# Nanobody variants against the putative mRNA interferase YoeB

This site poses a problem of mixed chemistry: nonpolar side chains on the target's strands lie among helix and loop residues that carry charges of both signs. A binder must cover the former while accommodating the latter. The target is the putative mRNA interferase YoeB from the Bacteroidota/Chlorobiota group, and the binder is a 126-residue nanobody. All structures and binding effects described here come from computation, not measurement.

Target sequence: MRLVRLDPDAVRDLAWWKGRHPQSVHKVVDLIDSIQHRPFDGPGNPEPLIGQLKGLWSRRIDDTHWLVYDVTADGIRVLACRYKLDEG

Starting nanobody: QVQLVESGGGPVEAGGSLRLSCAASGRTDDIYYMAWFRQAPGKEREFLSVLSRLVTTASIADSVKGRFTMSRDPAKITVYLQMNGLKPEDTAVYYCAAASALSGRSESGPSAYDDWGQGTQVTVSS

The two are predicted to dock like this:
Amino acid sequence: MRLVRLDPDAVRDLAWWKGRHPQSVHKVVDLIDSIQHRPFDGPGNPEPLIGQLKGLWSRRIDDTHWLVYDVTADGIRVLACRYKLDEG
Amino acid sequence: QVQLVESGGGPVEAGGSLRLSCAASGRTDDIYYMAWFRQAPGKEREFLSVLSRLVTTASIADSVKGRFTMSRDPAKITVYLQMNGLKPEDTAVYYCAAASALSGRSESGPSAYDDWGQGTQVTVSS
């Protein structure tokens, strides 16, 4: 099983979700569990990011928020879970 | 809203250096990208550099790579543009820009950025 690390920004984002919309914490946890088992496939429409975030991946939490993660030799690094990506 | 204030511009001789600063205030926790652009008279805004909150290495435009570098403070509310080897063609108004997301748009495009500073003039004499 892959080790999961949360960056400080991701921890801050979870605290925000907990205060504003606790059901979304469950969604974030479910996405992280999915990423641990299948880093590049599964729920949340996994997509590689471009530009400054090239090499990182996203999973959709809701219509306006995404989870951003990296798949490293050490495991999974979650960089944010309140990131805004407008995909039209 | 986010307010951006550039500083550090001014006259400089060719070959000289300047360090520009851009301080963000307001809802700074929502800023995921900060970028530098410049605009010479009669020309379109030119992308120089961008740094995402989530990474540590800035992207620098090829036209200034090796001469300009971008950095930020530990609190991630101020970014800097270090400009070395300045040339008369670097004369322009330099702008700081910020975005909460690029939304699939090019990070080098001005339309990707939601908030802009007033600009600071850099004038390079020969």

Residues are numbered sequentially along each chain, without an antibody numbering scheme. Each variant changes the nanobody and is compared with the best design so far, initially the starting sequence.

## 1. Lysine in place of Leu51

Lysine in place of Leu51, in CDR2, gives a large predicted loss and is dropped. Both residues only graze target Gln52, so the contacts do not explain the result. Leucine may support the loop in a way that a charged side chain cannot.

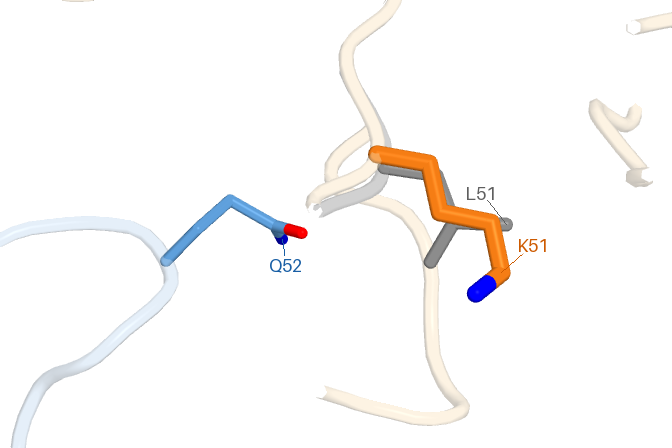
Lysine in place of Leu51 near target Gln52, with the old side chain gray, the new one orange and target residues blue. These views use one predicted model apiece and draw its polar contacts as dashes; the text goes by what most predictions agree on, which may be fewer bonds.

## 2. Threonine in place of Glu107

With threonine in place of Glu107, in CDR3, predicted affinity decreases sharply, so glutamate stays. It rests against target Gly51 and Gln52 and hydrogen-bonds to the latter's backbone. Threonine makes no lasting contact, probably because it is too short.

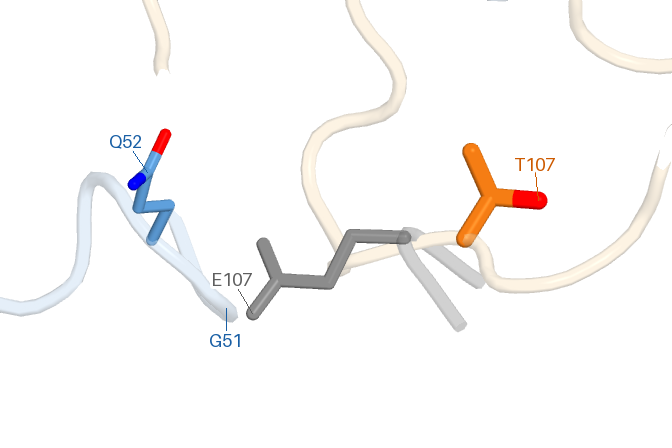
Threonine in place of Glu107, with target Gly51 and Gln52.

## 3. Arginine in place of Leu54

Arginine in place of Leu54, in CDR2, is computed to be strongly unfavorable and is discarded. Leucine sits against target Leu53, Val68, Ala80 and Tyr83, a largely nonpolar patch where burying a charge is likely costly. The variant cannot be placed reliably on the target.

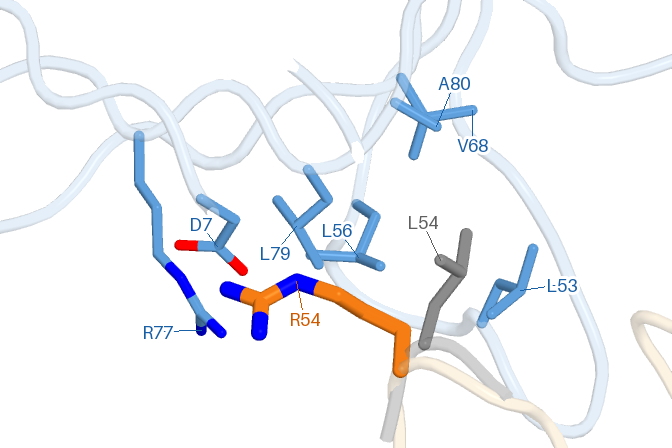
Arginine in place of Leu54, overlaid on the earlier design's pose, with target Leu53, Val68, Leu79 and Ala80.

## 4. Histidine in place of Tyr33, asparagine in place of Ser52

With histidine in place of Tyr33 (CDR1) and asparagine in place of Ser52 (CDR2), the nanobody is predicted to bind better and becomes the best design so far. Histidine gives up tyrosine's packing and hydrogen bond with target Tyr83. Asparagine supplies its own hydrogen bond to that residue, retains serine's contacts with target Gln52 and reaches target Leu53. Binder Asp29 also gains a salt bridge with target Arg82. Neither change can be credited alone.

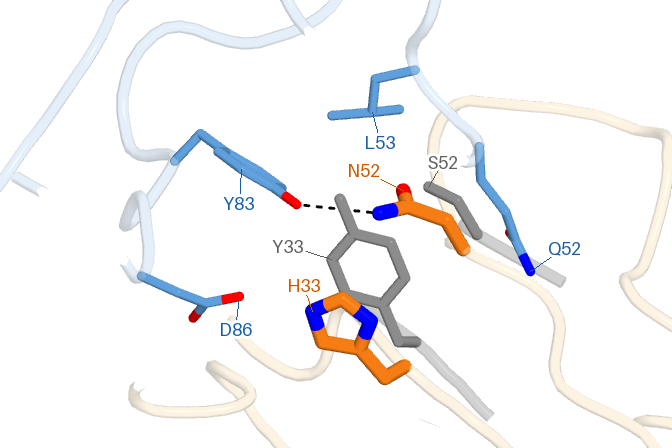
Histidine in place of Tyr33 and asparagine in place of Ser52, with target Gln52, Leu53, Tyr83 and Asp86.

## 5. Serine in place of Thr57

Serine in place of Thr57, in CDR2, leaves predicted affinity essentially unchanged and is not kept. Either small alcohol only brushes target Gln52. Binder Asp29 loses its salt bridge with target Arg82 at no evident cost.

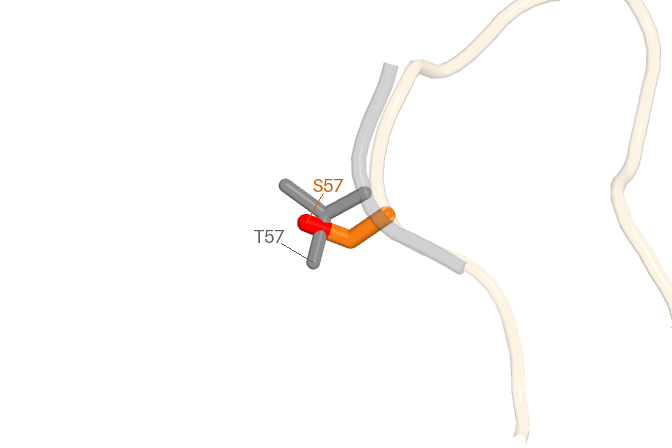
Serine in place of Thr57, with no target residue close enough to be drawn.

## 6. Phenylalanine in place of Leu54, glycine in place of Val55

Phenylalanine in place of Leu54 and glycine in place of Val55, both in CDR2, bring a large predicted loss and are rejected. Leucine now contacts target Val68, Leu79, Ala80 and Tyr83, and valine meets target Gln52. The variant's pose is uncertain; the ring may crowd the patch, glycine may loosen the loop, or both.

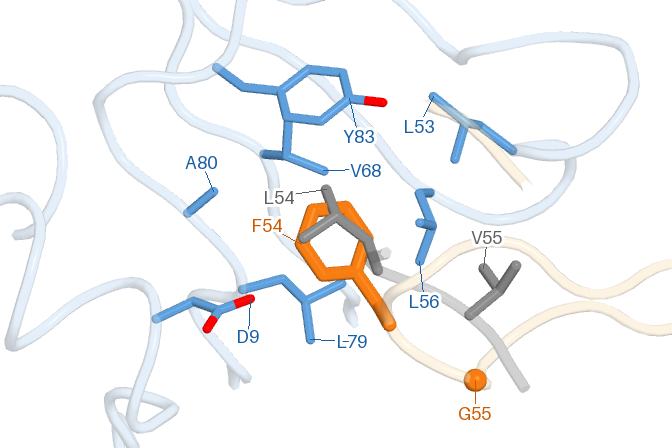
Phenylalanine in place of Leu54 and glycine in place of Val55, with target Leu53, Val68, Leu79, Ala80 and Tyr83.

## 7. Tryptophan in place of Tyr32

Tryptophan in place of Tyr32, in CDR1, yields a predicted gain and is carried forward. Tyrosine lies against target Tyr83 alone, whereas tryptophan also covers target Ala80 and Arg82 and hydrogen-bonds to the Arg82 backbone. The larger ring and its NH donor plausibly account for the gain.

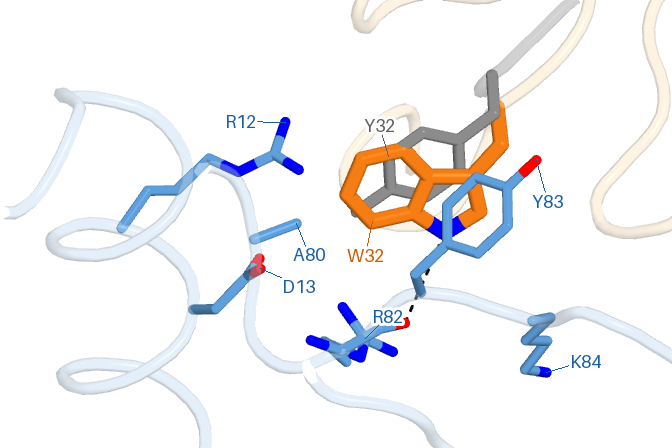
Tryptophan in place of Tyr32, with target Ala80, Arg82 and Tyr83.

## 8. Phenylalanine in place of Leu54, leucine in place of Ser103

With phenylalanine in place of Leu54 (CDR2) and leucine in place of Ser103 (CDR3), the nanobody is predicted to bind much worse, and neither change is kept. Leu54 occupies the nonpolar patch, while Ser103 only skims target Leu85, Asp86 and Glu87. No dependable pose emerges. Phenylalanine, shared with variant 6, is suspect but is not tested alone.

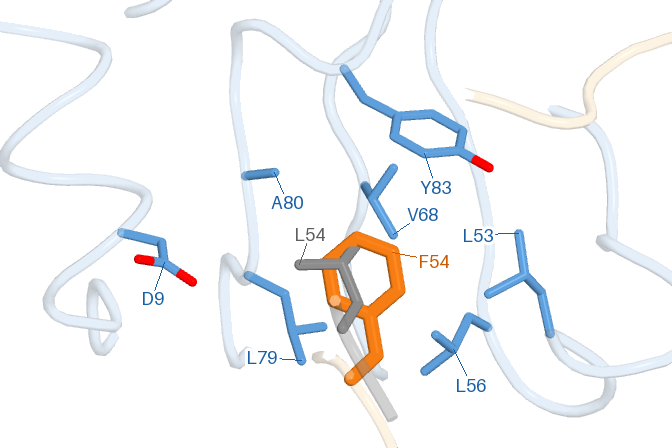
Phenylalanine in place of Leu54, with target Val68, Leu79, Ala80 and Tyr83.

## 9. Tyrosine in place of Ala101

Tyrosine in place of Ala101, in CDR3, is computed to be about neutral, so alanine remains. Tyrosine keeps the contacts with target Lys84 and Asp86 and adds packing and a hydrogen bond with target Glu87. Competition from water may make such polar contacts worth little.

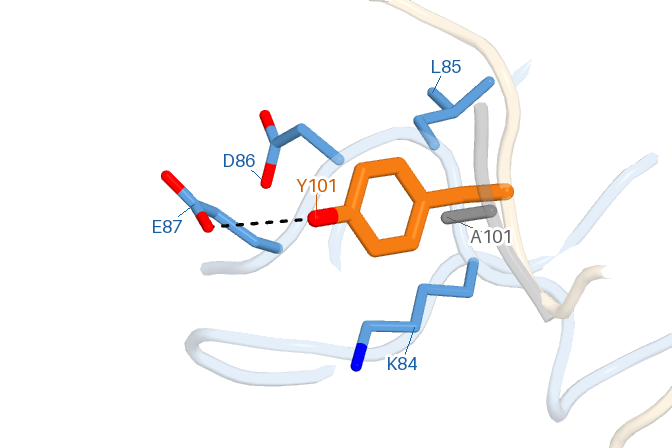
Tyrosine in place of Ala101, with target Lys84, Asp86 and Glu87.

## 10. Tyrosine in place of Asn52

Tyrosine in place of Asn52, in CDR2, causes a large predicted loss and is set aside. Asparagine fits among target Gln52, Leu53 and Tyr83, where an aromatic ring may lack room. The variant has no trustworthy pose to confirm this.

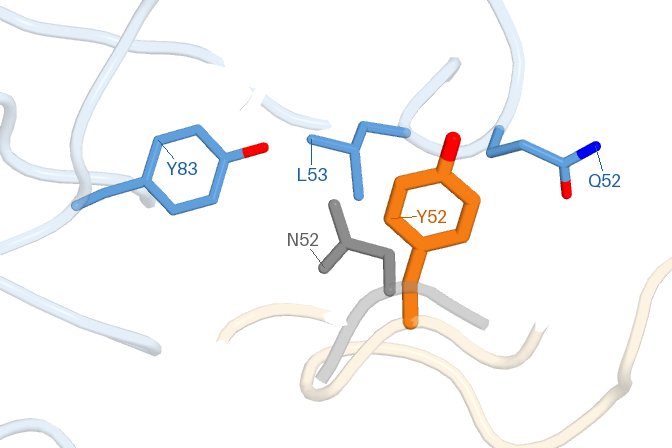
Tyrosine in place of Asn52, with target Gln52, Leu53 and Tyr83.

## 11. Tyrosine in place of Asp29

With tyrosine in place of Asp29, in CDR1, predicted affinity holds roughly level, and aspartate is retained. Aspartate hydrogen-bonds to target Arg12 and Trp16 and pairs with target Arg82. Tyrosine lies against those residues instead and hydrogen-bonds to the backbone of target Arg12 and Asp13. Binder Asp30 takes over the salt bridge, perhaps compensating.

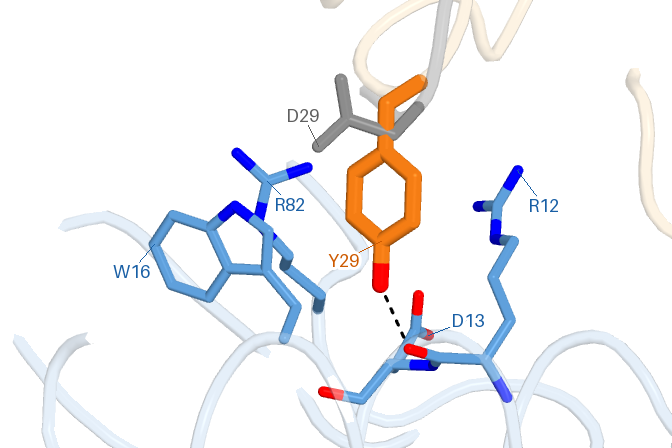
Tyrosine in place of Asp29, with target Arg12, Asp13, Trp16 and Arg82.

## 12. Proline in place of Gly104

Predicted affinity increases with proline in place of Gly104, in CDR3, making this the best design so far. Glycine has no persistent partner, whereas proline rests on target Ile50. The ring adds nonpolar contact and may also stiffen the loop in a useful shape.

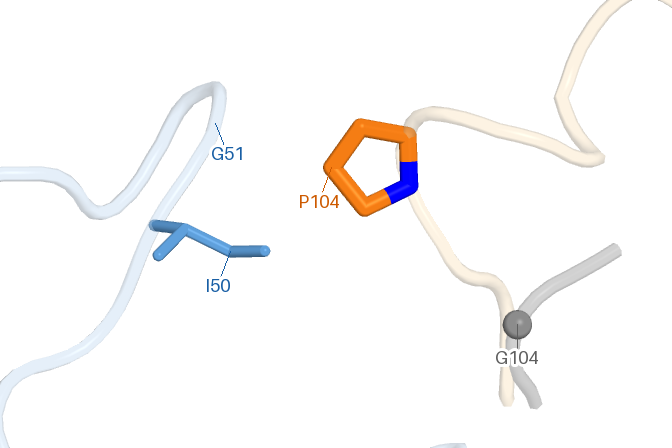
Proline in place of Gly104, with the old binder overlaid on the new pose, beside target Ile50 and Gly51.

## 13. Phenylalanine in place of Trp32, isoleucine in place of Leu102

Phenylalanine in place of Trp32 (CDR1) with isoleucine in place of Leu102 (CDR3) is computed to be strongly unfavorable and is dropped. Phenylalanine still meets target Arg82 and Tyr83 but loses tryptophan's backbone hydrogen bond and its reach to target Asp13 and Ala80. Either residue at 102 only grazes target Asp86, making position 32 the likelier, though unproven, cause.

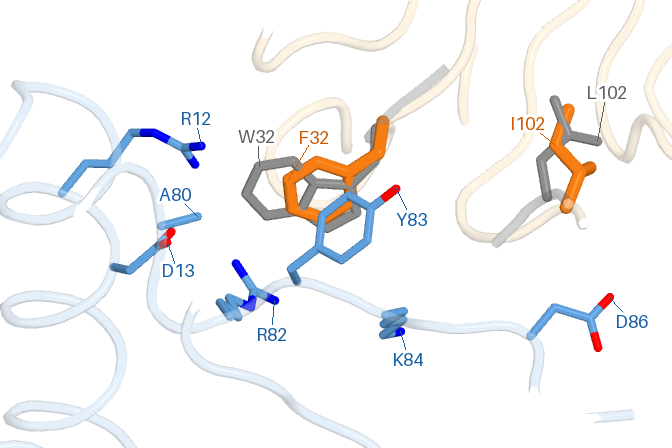
Phenylalanine in place of Trp32 and isoleucine in place of Leu102, with target Asp13, Ala80, Arg82, Tyr83 and Asp86.

## 14. Threonine in place of Leu54

Threonine in place of Leu54, in CDR2, is predicted to bind far worse, so leucine stays. The variant cannot be confidently positioned. A shorter, polar side chain would probably leave the patch around target Val68 and Leu79 poorly filled.

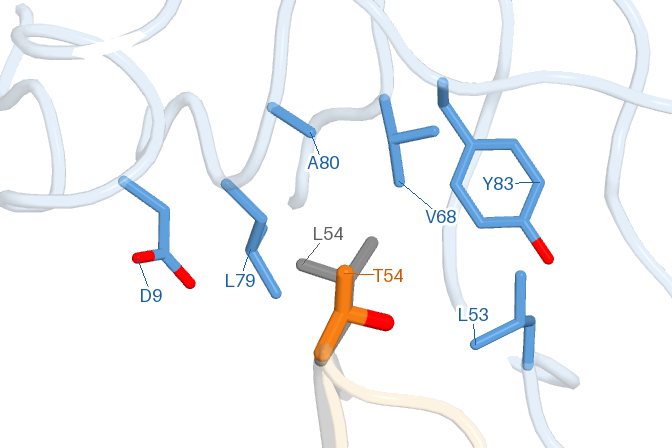
Threonine in place of Leu54, with target Val68, Leu79, Ala80 and Tyr83.

## 15. Glutamine in place of His33

Glutamine in place of His33, in CDR1, gives a large predicted loss and is not adopted. Histidine only brushes target Tyr83, and glutamine only target Gln52. The effect may be indirect, since binder Trp32 loses its hydrogen bond to the target Arg82 backbone and binder Asp29 shifts its salt bridge to target Arg12.

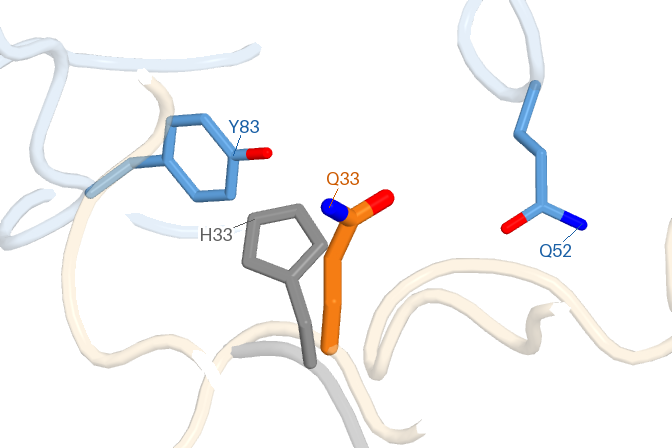
Glutamine in place of His33, with target Gln52 and Tyr83.

## 16. Glutamine in place of Asp30

Glutamine in place of Asp30, in CDR1, makes little difference to predicted affinity and is not retained. It contacts target Arg82 and Lys84 more fully than aspartate does, but losing a negative charge near these cations may offset that.

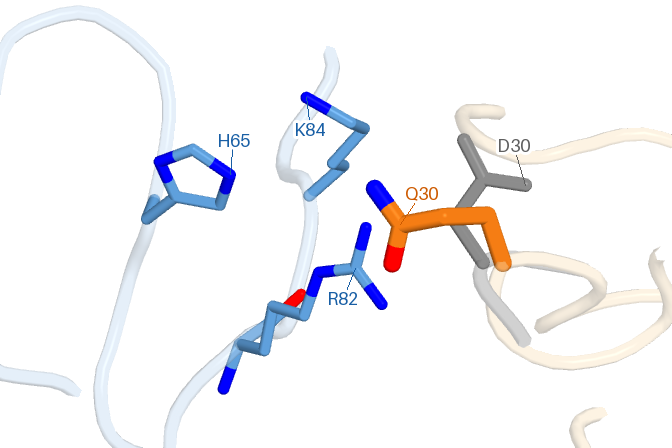
Glutamine in place of Asp30, with target Arg82 and Lys84.

## 17. Tyrosine in place of Val55

With tyrosine in place of Val55, in CDR2, predicted affinity decreases steeply, and valine is kept. Tyrosine extends valine's contact from target Gln52 to target Leu53. However, binder Asn52 loses its packing with target Gln52, and binder Arg53 with target Asp9, suggesting that the ring displaces its neighbors.

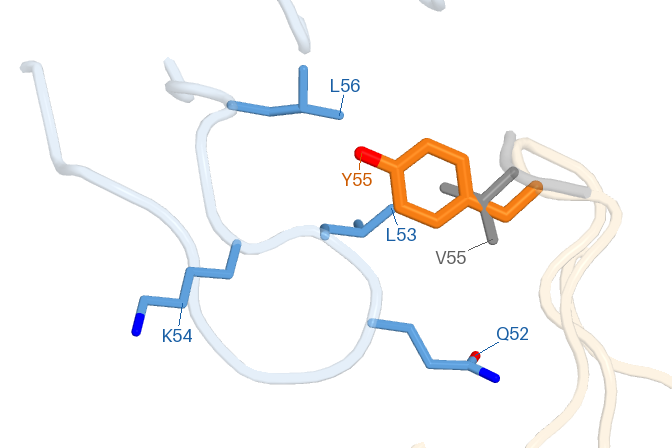
Tyrosine in place of Val55, with target Gln52 and Leu53.

## 18. Leucine in place of Asn52

Leucine in place of Asn52, in CDR2, is computed to be strongly unfavorable and is discarded. The pose is again unreliable. Leucine resembles asparagine in shape but cannot hydrogen-bond through its side chain to target Tyr83, suggesting that polarity matters here as well as size.

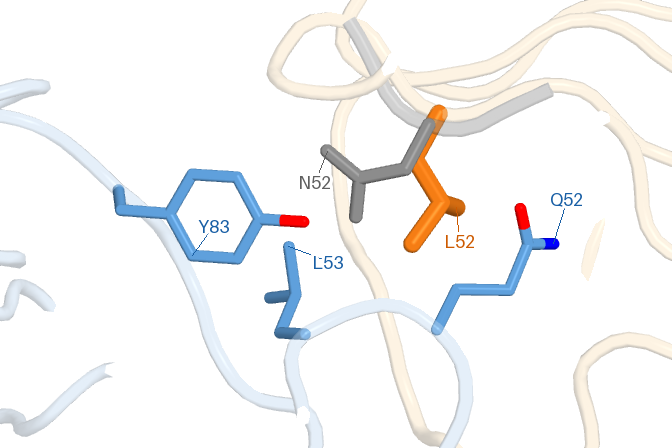
Leucine in place of Asn52, with target Gln52, Leu53 and Tyr83.

## 19. Lysine in place of Arg53, histidine in place of Ser103

Lysine in place of Arg53 (CDR2) with histidine in place of Ser103 (CDR3) brings no clear predicted gain or loss, and neither is adopted. Lysine loses arginine's salt bridge with target Asp9 but also its repulsive approach to target Arg12. Histidine keeps serine's contact with target Asp86 and adds target Gly88. These effects may be small or may cancel.

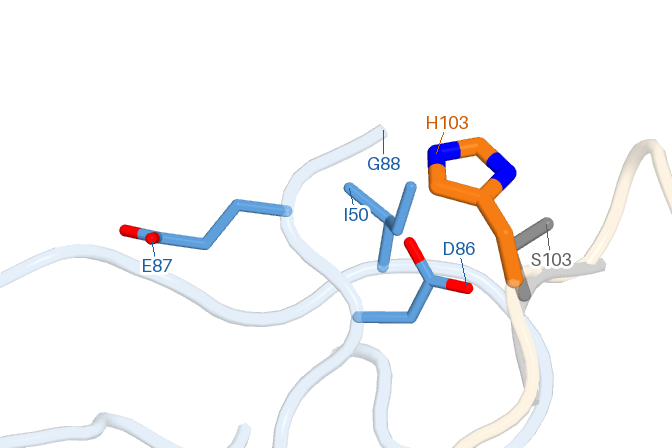
Histidine in place of Ser103, with target Asp86, Glu87 and Gly88.

## Final design and the preferences of the site

The best design overall is variant 12, which carries Trp32, His33, Asn52 and Pro104. It is predicted to bind far better than the starting nanobody, with a confidently modelled interface.

Final sequence: QVQLVESGGGPVEAGGSLRLSCAASGRTDDIWHMAWFRQAPGKEREFLSVLNRLVTTASIADSVKGRFTMSRDPAKITVYLQMNGLKPEDTAVYYCAAASALSPRSESGPSAYDDWGQGTQVTVSS

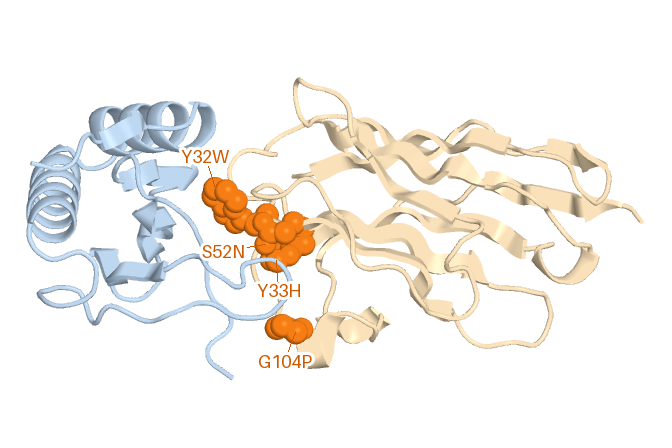
The final complex, with the target pale blue, the nanobody pale orange and side chains that differ from the start as orange spheres.

The predictions favor a close fit at a few binder positions. Leu54 supplies a medium-sized aliphatic side chain for target Val68, Leu79, Ala80 and Tyr83. Asn52 offers a compact hydrogen-bonding group among target Gln52, Leu53 and Tyr83, with His33 as its accompanying change. Trp32 provides a broad ring and a donor for the target Arg82 backbone, and Pro104 a nonpolar contact with target Ile50. Binder positions 29, 30, 57 and 101 tolerate the changes tried, and added contacts there bring no clear predicted gain.

The predictions argue against arginine, threonine and possibly phenylalanine at binder position 54, tyrosine or leucine at 52, and tyrosine at 55. They also disfavor lysine at 51, glutamine at 33 and threonine in place of Glu107, so even residues with little target contact call for caution.